# Tuning a minibinder against phosphoenolpyruvate protein kinase

Target sequence: MNHYLKRWQYLEIACRPQVWRRAIKTALLVGTLLMLINQGDLLMRMQLDRKTVLKIILTYLVPYLVSTTSSVAAIVEHERLAD

Starting binder: SEEKRERVEDVFRQLADNVEITLKLNPDAGKEAALATARIAVDIATSLVVDDDDDDPEIQELVEEMAEEFLEKVEEMVDRQ

The two are predicted to dock like this:
């Protein structure tokens, strides 16, 4: 029913400084931890090939998404209760 | 292509490991946030792995199978929390 509005609301909230700043901090902390866990693969591959690029993207993408979706869900829930 | 199959398997395996660890490090994540993350991650990973050059039906089937297994694993992790 309000699918476009929900997506628009999601993007608007995700662009708020408190959301993306927190998401960046989470991505840096968790992404760096994941790099340490997968360090053997990255150290053996000091070259930027397609497989390495995909691993780097996924290493930081997932924690960014988790932080963003959690922050947006919390803000949406709070705003629904205020309405 | 066998190389493309290996790339698909590696991407989804890496994705599942990343989500598992990330959710353990972020216990505040709710069920809905975890599932939304998993769905978005699958869409992006599929776009990165499946080039527009050639749509091999075998690769499409593999991607769907791996994506379904990944989403099922995420649902299990969420239910255990």
């Amino acid at each position: 029913m309000n699918h476009y509005l929900k997506r628009w609301q999601y993007l608007e909230i995700a662009c708020r400084p408190q959301v993306w700043r927190r998401a960046i901090k989470t991505a840096l902390l968790v992404g760096t931890l994941l790099m340490l866990i997968n360090q053997g693969d990255l150290l053996m591959r000091m070259q930027l090939d397609r497989k390495t690029v995909l691993k780097i993207i996924l290493t930081y993408l997932v924690p960014y998404l988790v932080s963003t979706t959690s922050s947006v869900a919390a803000i949406v829930e709070h705003e629904r209760l205020a309405d | 292509s066998e190389e493309k199959r290996e790339r698909v398997e590696d991407v989804f395996r890496q994705l599942a490991d990343n989500v598992e660890i990330t959710l353990k490090l972020n216990p505040d994540a709710g069920k809905e946030a975890a599932l939304a993350t998993a769905r978005i991650a699958v869409d992006i990973a599929t776009s990165l792995v499946v080039d527009d050059d050639d749509d091999d039906p075998e690769i499409q089937e593999l991607v769907e199978e791996m994506a379904e297994e990944f989403l099922e694993k995420v649902e299990e992790m969420v239910d255990r929390q």

The target is phosphoenolpyruvate protein kinase from a Gammaproteobacteria bacterium, possibly a single domain of it. The site is helical and rich in hydrophobic residues, including Val30, Leu34, Leu54, Leu58, Val62, Leu65 and Val66. It also holds polar Asn38, Gln39, Thr59 and Thr69, and basic Arg50, Lys51 and Lys55.

All structures and outcomes here are computed, and none comes from an experiment. The 81-residue binder starts without a reliably predicted position on the target. Each step mutates the parent, meaning the best design so far, and is judged against it.

## Step 1: N18W, N26G, I44W

With N18W, N26G and I44W, the design ranks lower and is set aside. The binder's first two helices each receive a bulky tryptophan, and the loop between them a flexible glycine. Neither version docks convincingly, so contacts cannot explain the drop.

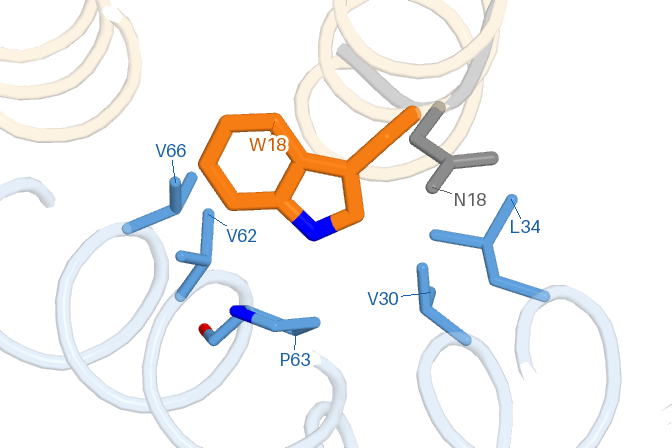
N18W near target Leu34, Val62 and Pro63, with the parent laid onto the new pose (old side chain gray, new orange, target residues blue). Only one of the repeated predictions is pictured each time, with dashes for its possible hydrogen bonds; a bond that most other predictions lack is treated as absent in the text.

## Step 2: R7F, Q14D

R7F and Q14D, both in helix 1, are predicted to boost binding and are kept. The binder now has a defined pose: its Phe7 rests against target Lys51 and Leu54, while its Asp14 hydrogen-bonds to target Gln39 and forms a salt bridge with Lys55. Removing a positive charge and adding a negative one plausibly suits these lysines.

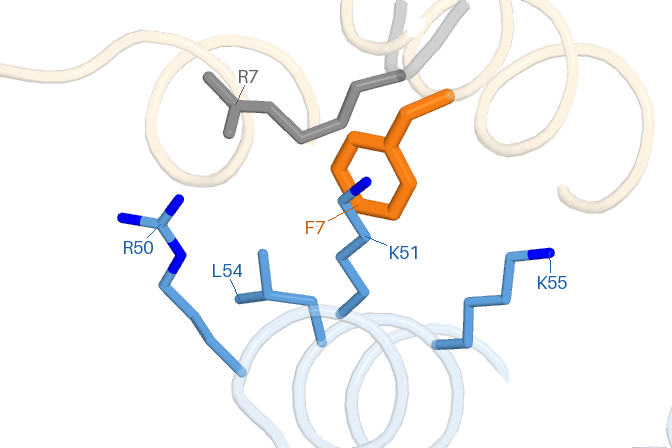
R7F beside target Arg50, Lys51, Leu54 and Lys55.

## Step 3: F7S, D17E, A33Q

Together, F7S, D17E and A33Q rank far lower, so the parent stays. The pose becomes uncertain. Serine removes the ring that lay against target Lys51 and Leu54, and glutamine may be too large where binder Ala33, in helix 2, sat against target Thr69 and Ser70. Binder Asp17 had only grazed target Asn38.

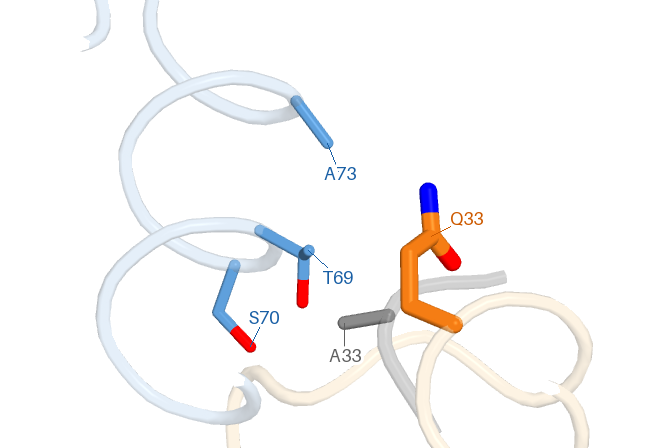
A33Q with target Thr69, Ser70 and Ala73.

## Step 4: N18D

N18D alone is expected to enhance affinity and joins the parent. Like the asparagine before it, this helix 1 aspartate touches target Leu34 and Val62 and hydrogen-bonds to Asn38, but it also bonds to Thr59. A similarly sized, stronger acceptor probably serves these polar groups better.

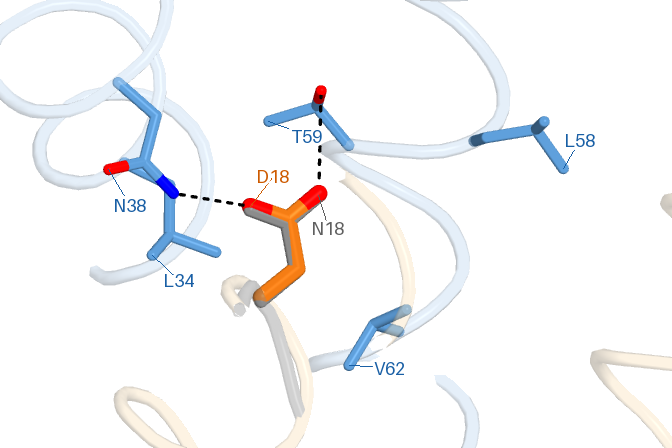
N18D among target Leu34, Asn38, Thr59 and Val62.

## Step 5: N26M, I40M, D51E, D53E

The design carrying N26M, I40M, D51E and D53E ranks higher and becomes the parent. In the binder's loop, Asn26 met only target Val66, whereas methionine also reaches Thr26 and Ser67. In helix 2, Met40 keeps target Leu65 and adds Tyr10. Binder Glu51 just brushes target Arg50, and binder Glu53 finds no lasting partner.

The long, flexible methionines are the likeliest contributors, though neither is tested alone and some neighboring contacts with target Val66 and Thr69 disappear.

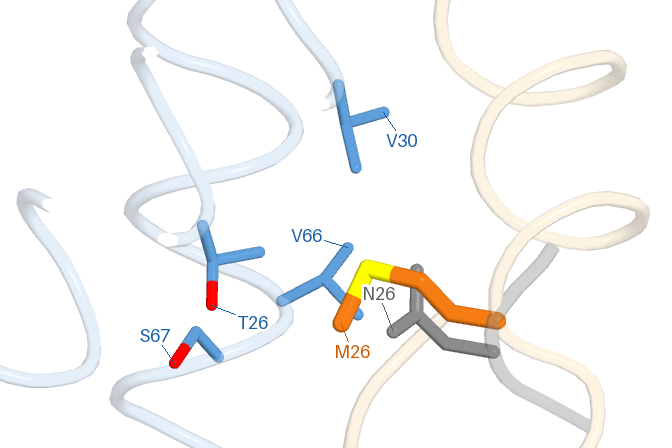
N26M with target Thr26, Val30, Val66 and Ser67.

## Step 6: D10K, V11A, L48E

D10K, V11A and L48E are predicted to diminish binding sharply and are discarded. No dependable pose remains. In the parent's helix 1, Asp10 forms a salt bridge with target Lys55, and Val11 leans on that lysine. In helix 2, Leu48 covers target Leu54 and Leu58. Reversing a paired charge or pushing a carboxylate against leucines could each be costly.

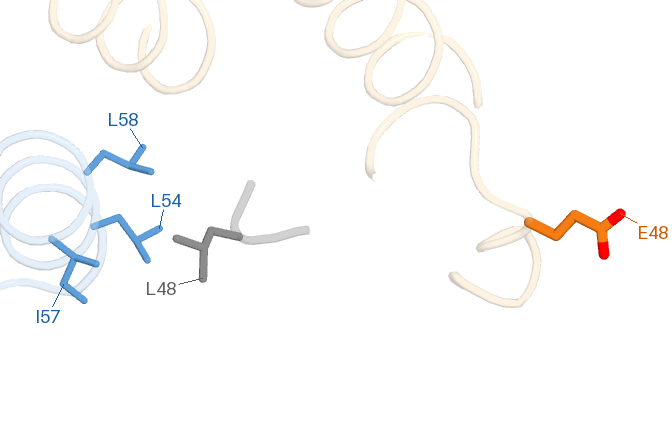
L48E near target Leu54, Ile57 and Leu58, with the variant laid onto the parent's pose.

## Step 7: D10L, L15R, M26A, E32S

Combining D10L, L15R, M26A and E32S gives a much lower-ranking design, which is dropped. It cannot be placed reliably. Leucine cannot form the salt bridge to target Lys55, and alanine lacks methionine's reach in the loop. Arginine brings charge where binder Leu15 skimmed target Leu58 and Val62. Any of these may matter more than losing binder Glu32's faint contact with target Thr69.

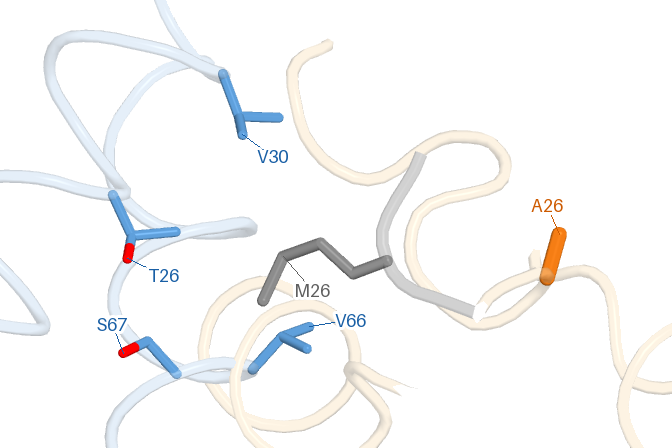
M26A near target Thr26, Val66 and Ser67, with the variant laid onto the parent's pose.

## Step 8: D14V, M26N, M40T, E51D

D14V, M26N, M40T and E51D are expected to reduce affinity greatly, and none is kept. Binder Val14 cannot hydrogen-bond to target Gln39. The shorter side chains at binder positions 26 and 40 give up target Val66, Ser67 and Tyr10. A new salt bridge from binder Asp51 to target Arg50 apparently cannot offset these losses.

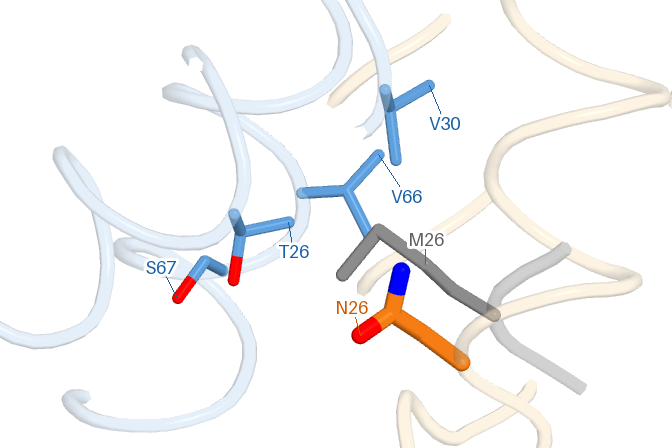
M26N alongside target Thr26, Val30, Val66 and Ser67.

## Step 9: F7R, I21L, I44T

The variant with F7R, I21L and I44T ranks lower, leaving the parent in place. Binder Arg7 loses target Leu54 and Lys55 and sits near Lys51, where like charges probably repel. Binder Leu21 keeps target Leu34 and Ile37 but loses Asn38. Binder Thr44 still meets target Leu61, though with a smaller, more polar side chain.

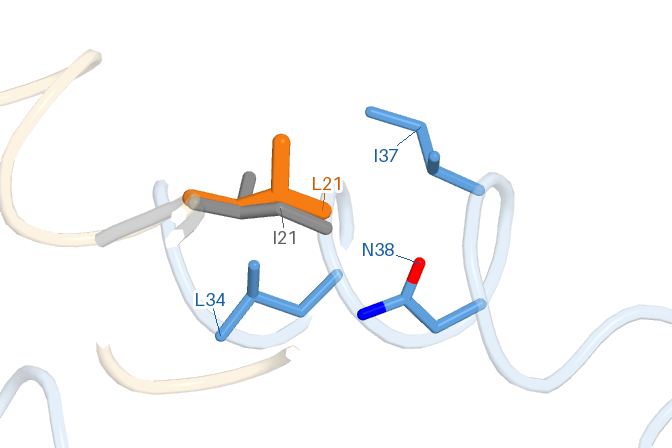
I21L next to target Leu34, Ile37 and Asn38.

## Step 10: D18L, V19T

Predicted binding falls steeply with D18L and V19T, so both are rejected. Binder Leu18 touches target Leu58 and Thr59 but forfeits the hydrogen bonds to Asn38 and Thr59. Binder Thr19 hardly reaches target Val62, which valine pressed against, and binder Asp14 loses its bond to target Gln39. With step 4, this suggests that the polar patch needs a hydrogen-bonding partner despite its greasy surroundings.

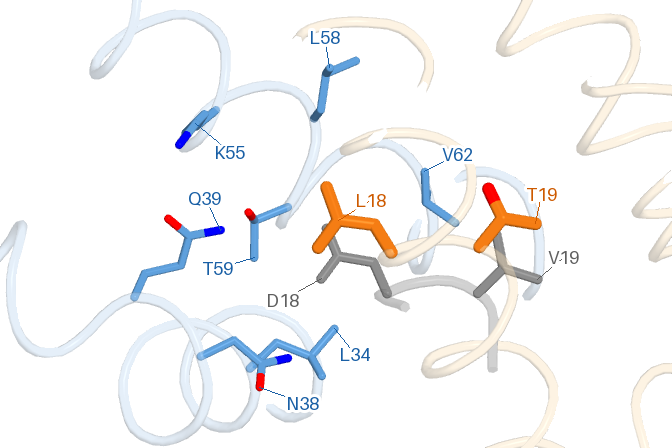
D18L and V19T among target Asn38, Gln39, Leu58, Thr59 and Val62.

## Step 11: L25F, A36I

L25F and A36I leave the ranking essentially unchanged and are not adopted. Binder Phe25 lies against target Val30, Leu33 and Ile37, where leucine made only glancing contact, and binder Ile36 meets target Thr69 more fully than alanine. Losses elsewhere, including binder Thr37's hydrogen bond to the backbone of target Val66, may cancel the added packing.

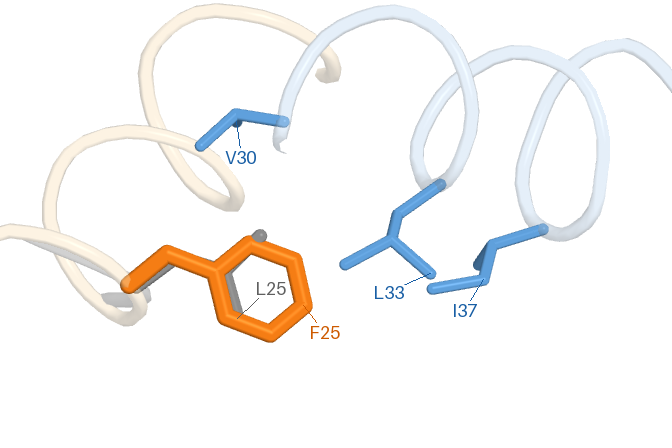
L25F beside target Val30, Leu33 and Ile37.

## Step 12: V11Y, D18V, M26Y

With V11Y, D18V and M26Y, the design ranks far lower and is abandoned. Its placement is unresolved. Valine cannot reproduce aspartate's hydrogen bonds to target Asn38 and Thr59. The tyrosines may also crowd target Lys55 and Val66, which the original side chains touched.

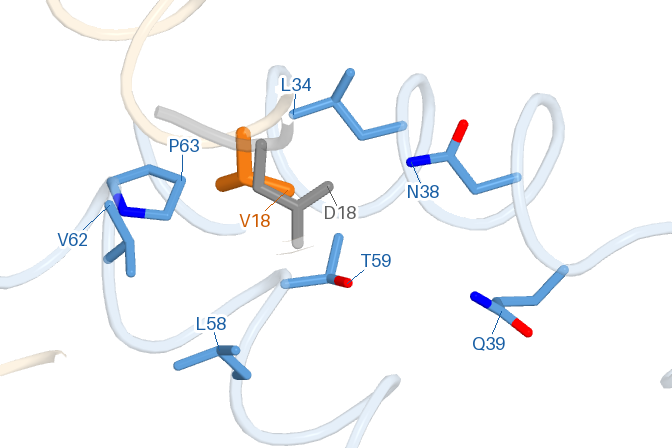
D18V with target Leu34, Asn38, Thr59 and Val62.

## Step 13: F7R, M26N, T37V, M40T

A large loss of affinity is expected from F7R, M26N, T37V and M40T, so the parent stands. The variant has no trustworthy pose. Valine lacks the hydroxyl with which binder Thr37, in helix 2, presumably bonded to the backbone of target Leu65 and Val66. The other mutations all appear in earlier lower-ranking variants, so T37V cannot be singled out.

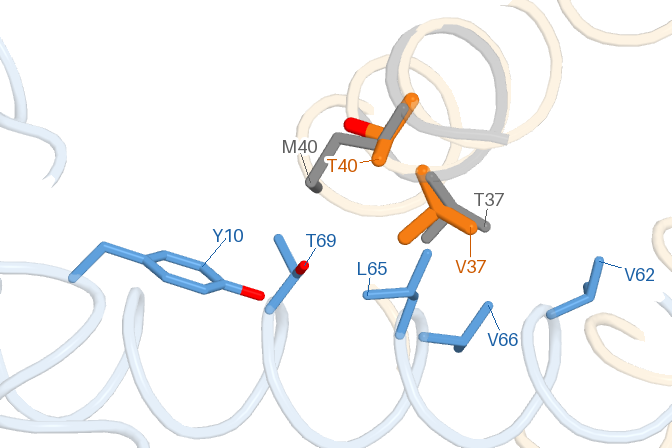
T37V and M40T near target Tyr10, Leu65, Val66 and Thr69.

## Step 14: T22E, A36V

T22E and A36V rank much lower and are not retained. Binder Glu22, in helix 1, touches target Val62, Pro63 and Val66 just as threonine did, while binder Val36 settles against target Thr69. Nearby contacts with target Ile37, Thr59 and Ser67 are lost. The likely problem is burying a charge on a nonpolar surface, since step 11 tolerates an even larger residue at binder position 36.

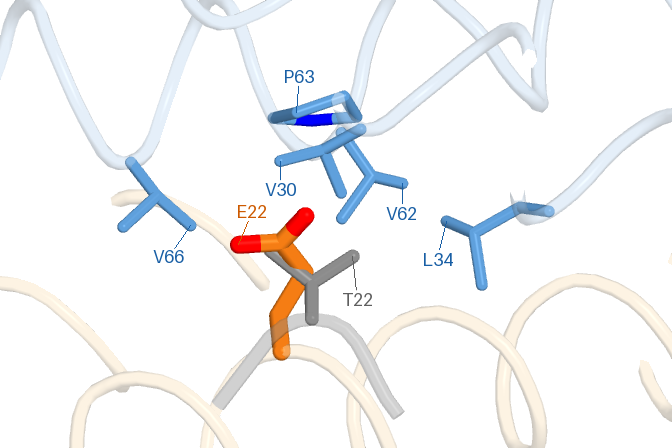
T22E among target Val30, Val62, Pro63 and Val66.

## Step 15: D17S, A41L

D17S and A41L are predicted to boost binding and pass into the parent. Binder Ser17 hydrogen-bonds to target Asn38, which aspartate only grazed. In helix 2, Leu41 nestles against target Val62 and Leu65, where alanine scarcely reached Leu65. The new bond, the fuller hydrophobic packing or both could be responsible. Binder Thr37 also trades its bond to the backbone of target Val66 for one to Thr69.

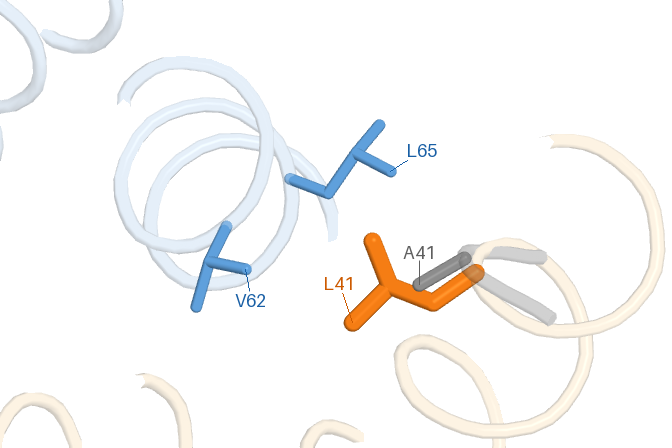
A41L with target Val62 and Leu65.

## Step 16: A29V, D52V, K73E

Adding A29V, D52V and K73E yields a higher-ranking design, the new parent. In the binder's loop, Val29 firms up alanine's light contact with target Val66 and Ser70. In helix 2, Val52 meets target Lys51 and Leu54, where aspartate had no stable partner. Binder Glu53 replaces binder Glu3 in a salt bridge with target Lys51.

Position 73, in helix 3, makes no persistent target contact either way, so the valines seem the likelier contributors.

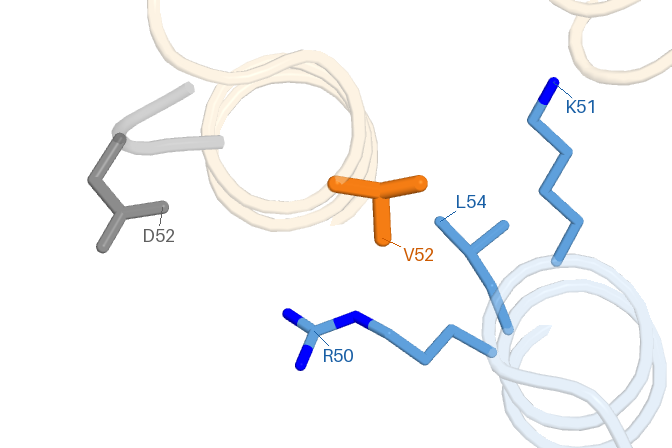
D52V near target Arg50, Lys51 and Leu54, with the parent laid onto the new pose.

## Step 17: A36L, D55S, D56S

Predicted affinity stays about level with A36L, D55S and D56S, and the parent is retained. Binder Leu36 reaches target Tyr10 and Thr69, where alanine just skimmed Thr69. Binder loop positions 55 and 56 have no steady partner before or after. The contacts do not explain why the extra packing brings no gain.

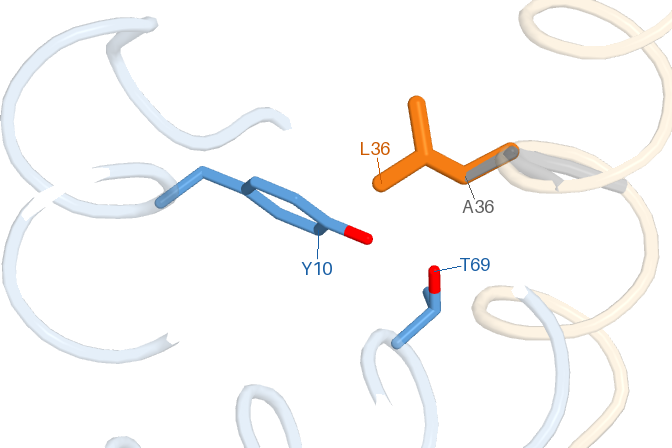
A36L beside target Tyr10 and Thr69.

## What this target wants from a binder

The best design comes from step 16 and ranks far higher than the start, with a confidently predicted interface. It carries R7F, Q14D, D17S, N18D, N26M, A29V, I40M, A41L, D51E, D52V, D53E and K73E.

Final binder: SEEKREFVEDVFRDLASDVEITLKLMPDVGKEAALATARMLVDIATSLVVEVEDDDPEIQELVEEMAEEFLEEVEEMVDRQ

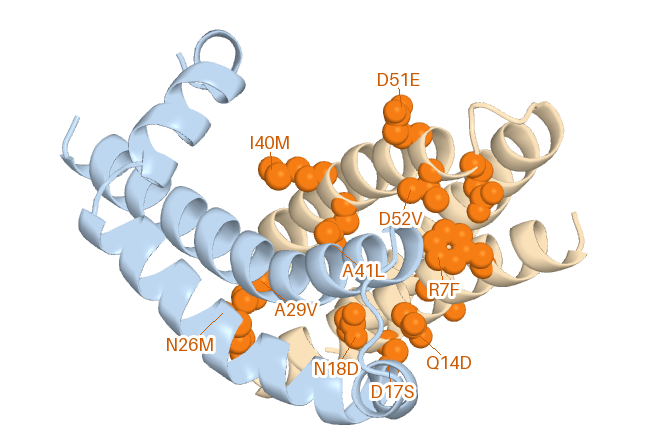
The whole final complex, with the target pale blue, the binder pale orange and side chains that differ from the start as orange spheres.

The predictions favor broad hydrophobic coverage from the binder's first two helices and their connecting loop. Binder Phe7, Leu48 and Val52 cover the region around target Lys51, Leu54 and Leu58. Binder Met40, Leu41 and Ile44 supply sizable nonpolar side chains for target Tyr10, Leu61, Val62 and Leu65. In the loop, a long Met26 and a compact Val29 meet target Val66.

They also favor small hydrogen-bonding side chains: binder Asp14 for target Gln39, binder Ser17 and Asp18 for target Asn38, and binder Thr37 for target Thr69. Only Asp18 is supported by an isolated mutation, and its added bond to target Thr59 does not persist in the final design.

The predictions disfavor variants with positive charge at binder positions 7 or 10, charge against nonpolar surface at 15, 22 or 48, hydrophobic replacements at 14 or 18, or shorter side chains at 26 and 40. These warnings are inferred from combined mutations. Extra bulk at binder positions 25 and 36 brings no predicted benefit in the combinations tried, so matching the local chemistry appears to matter more than simply adding contact.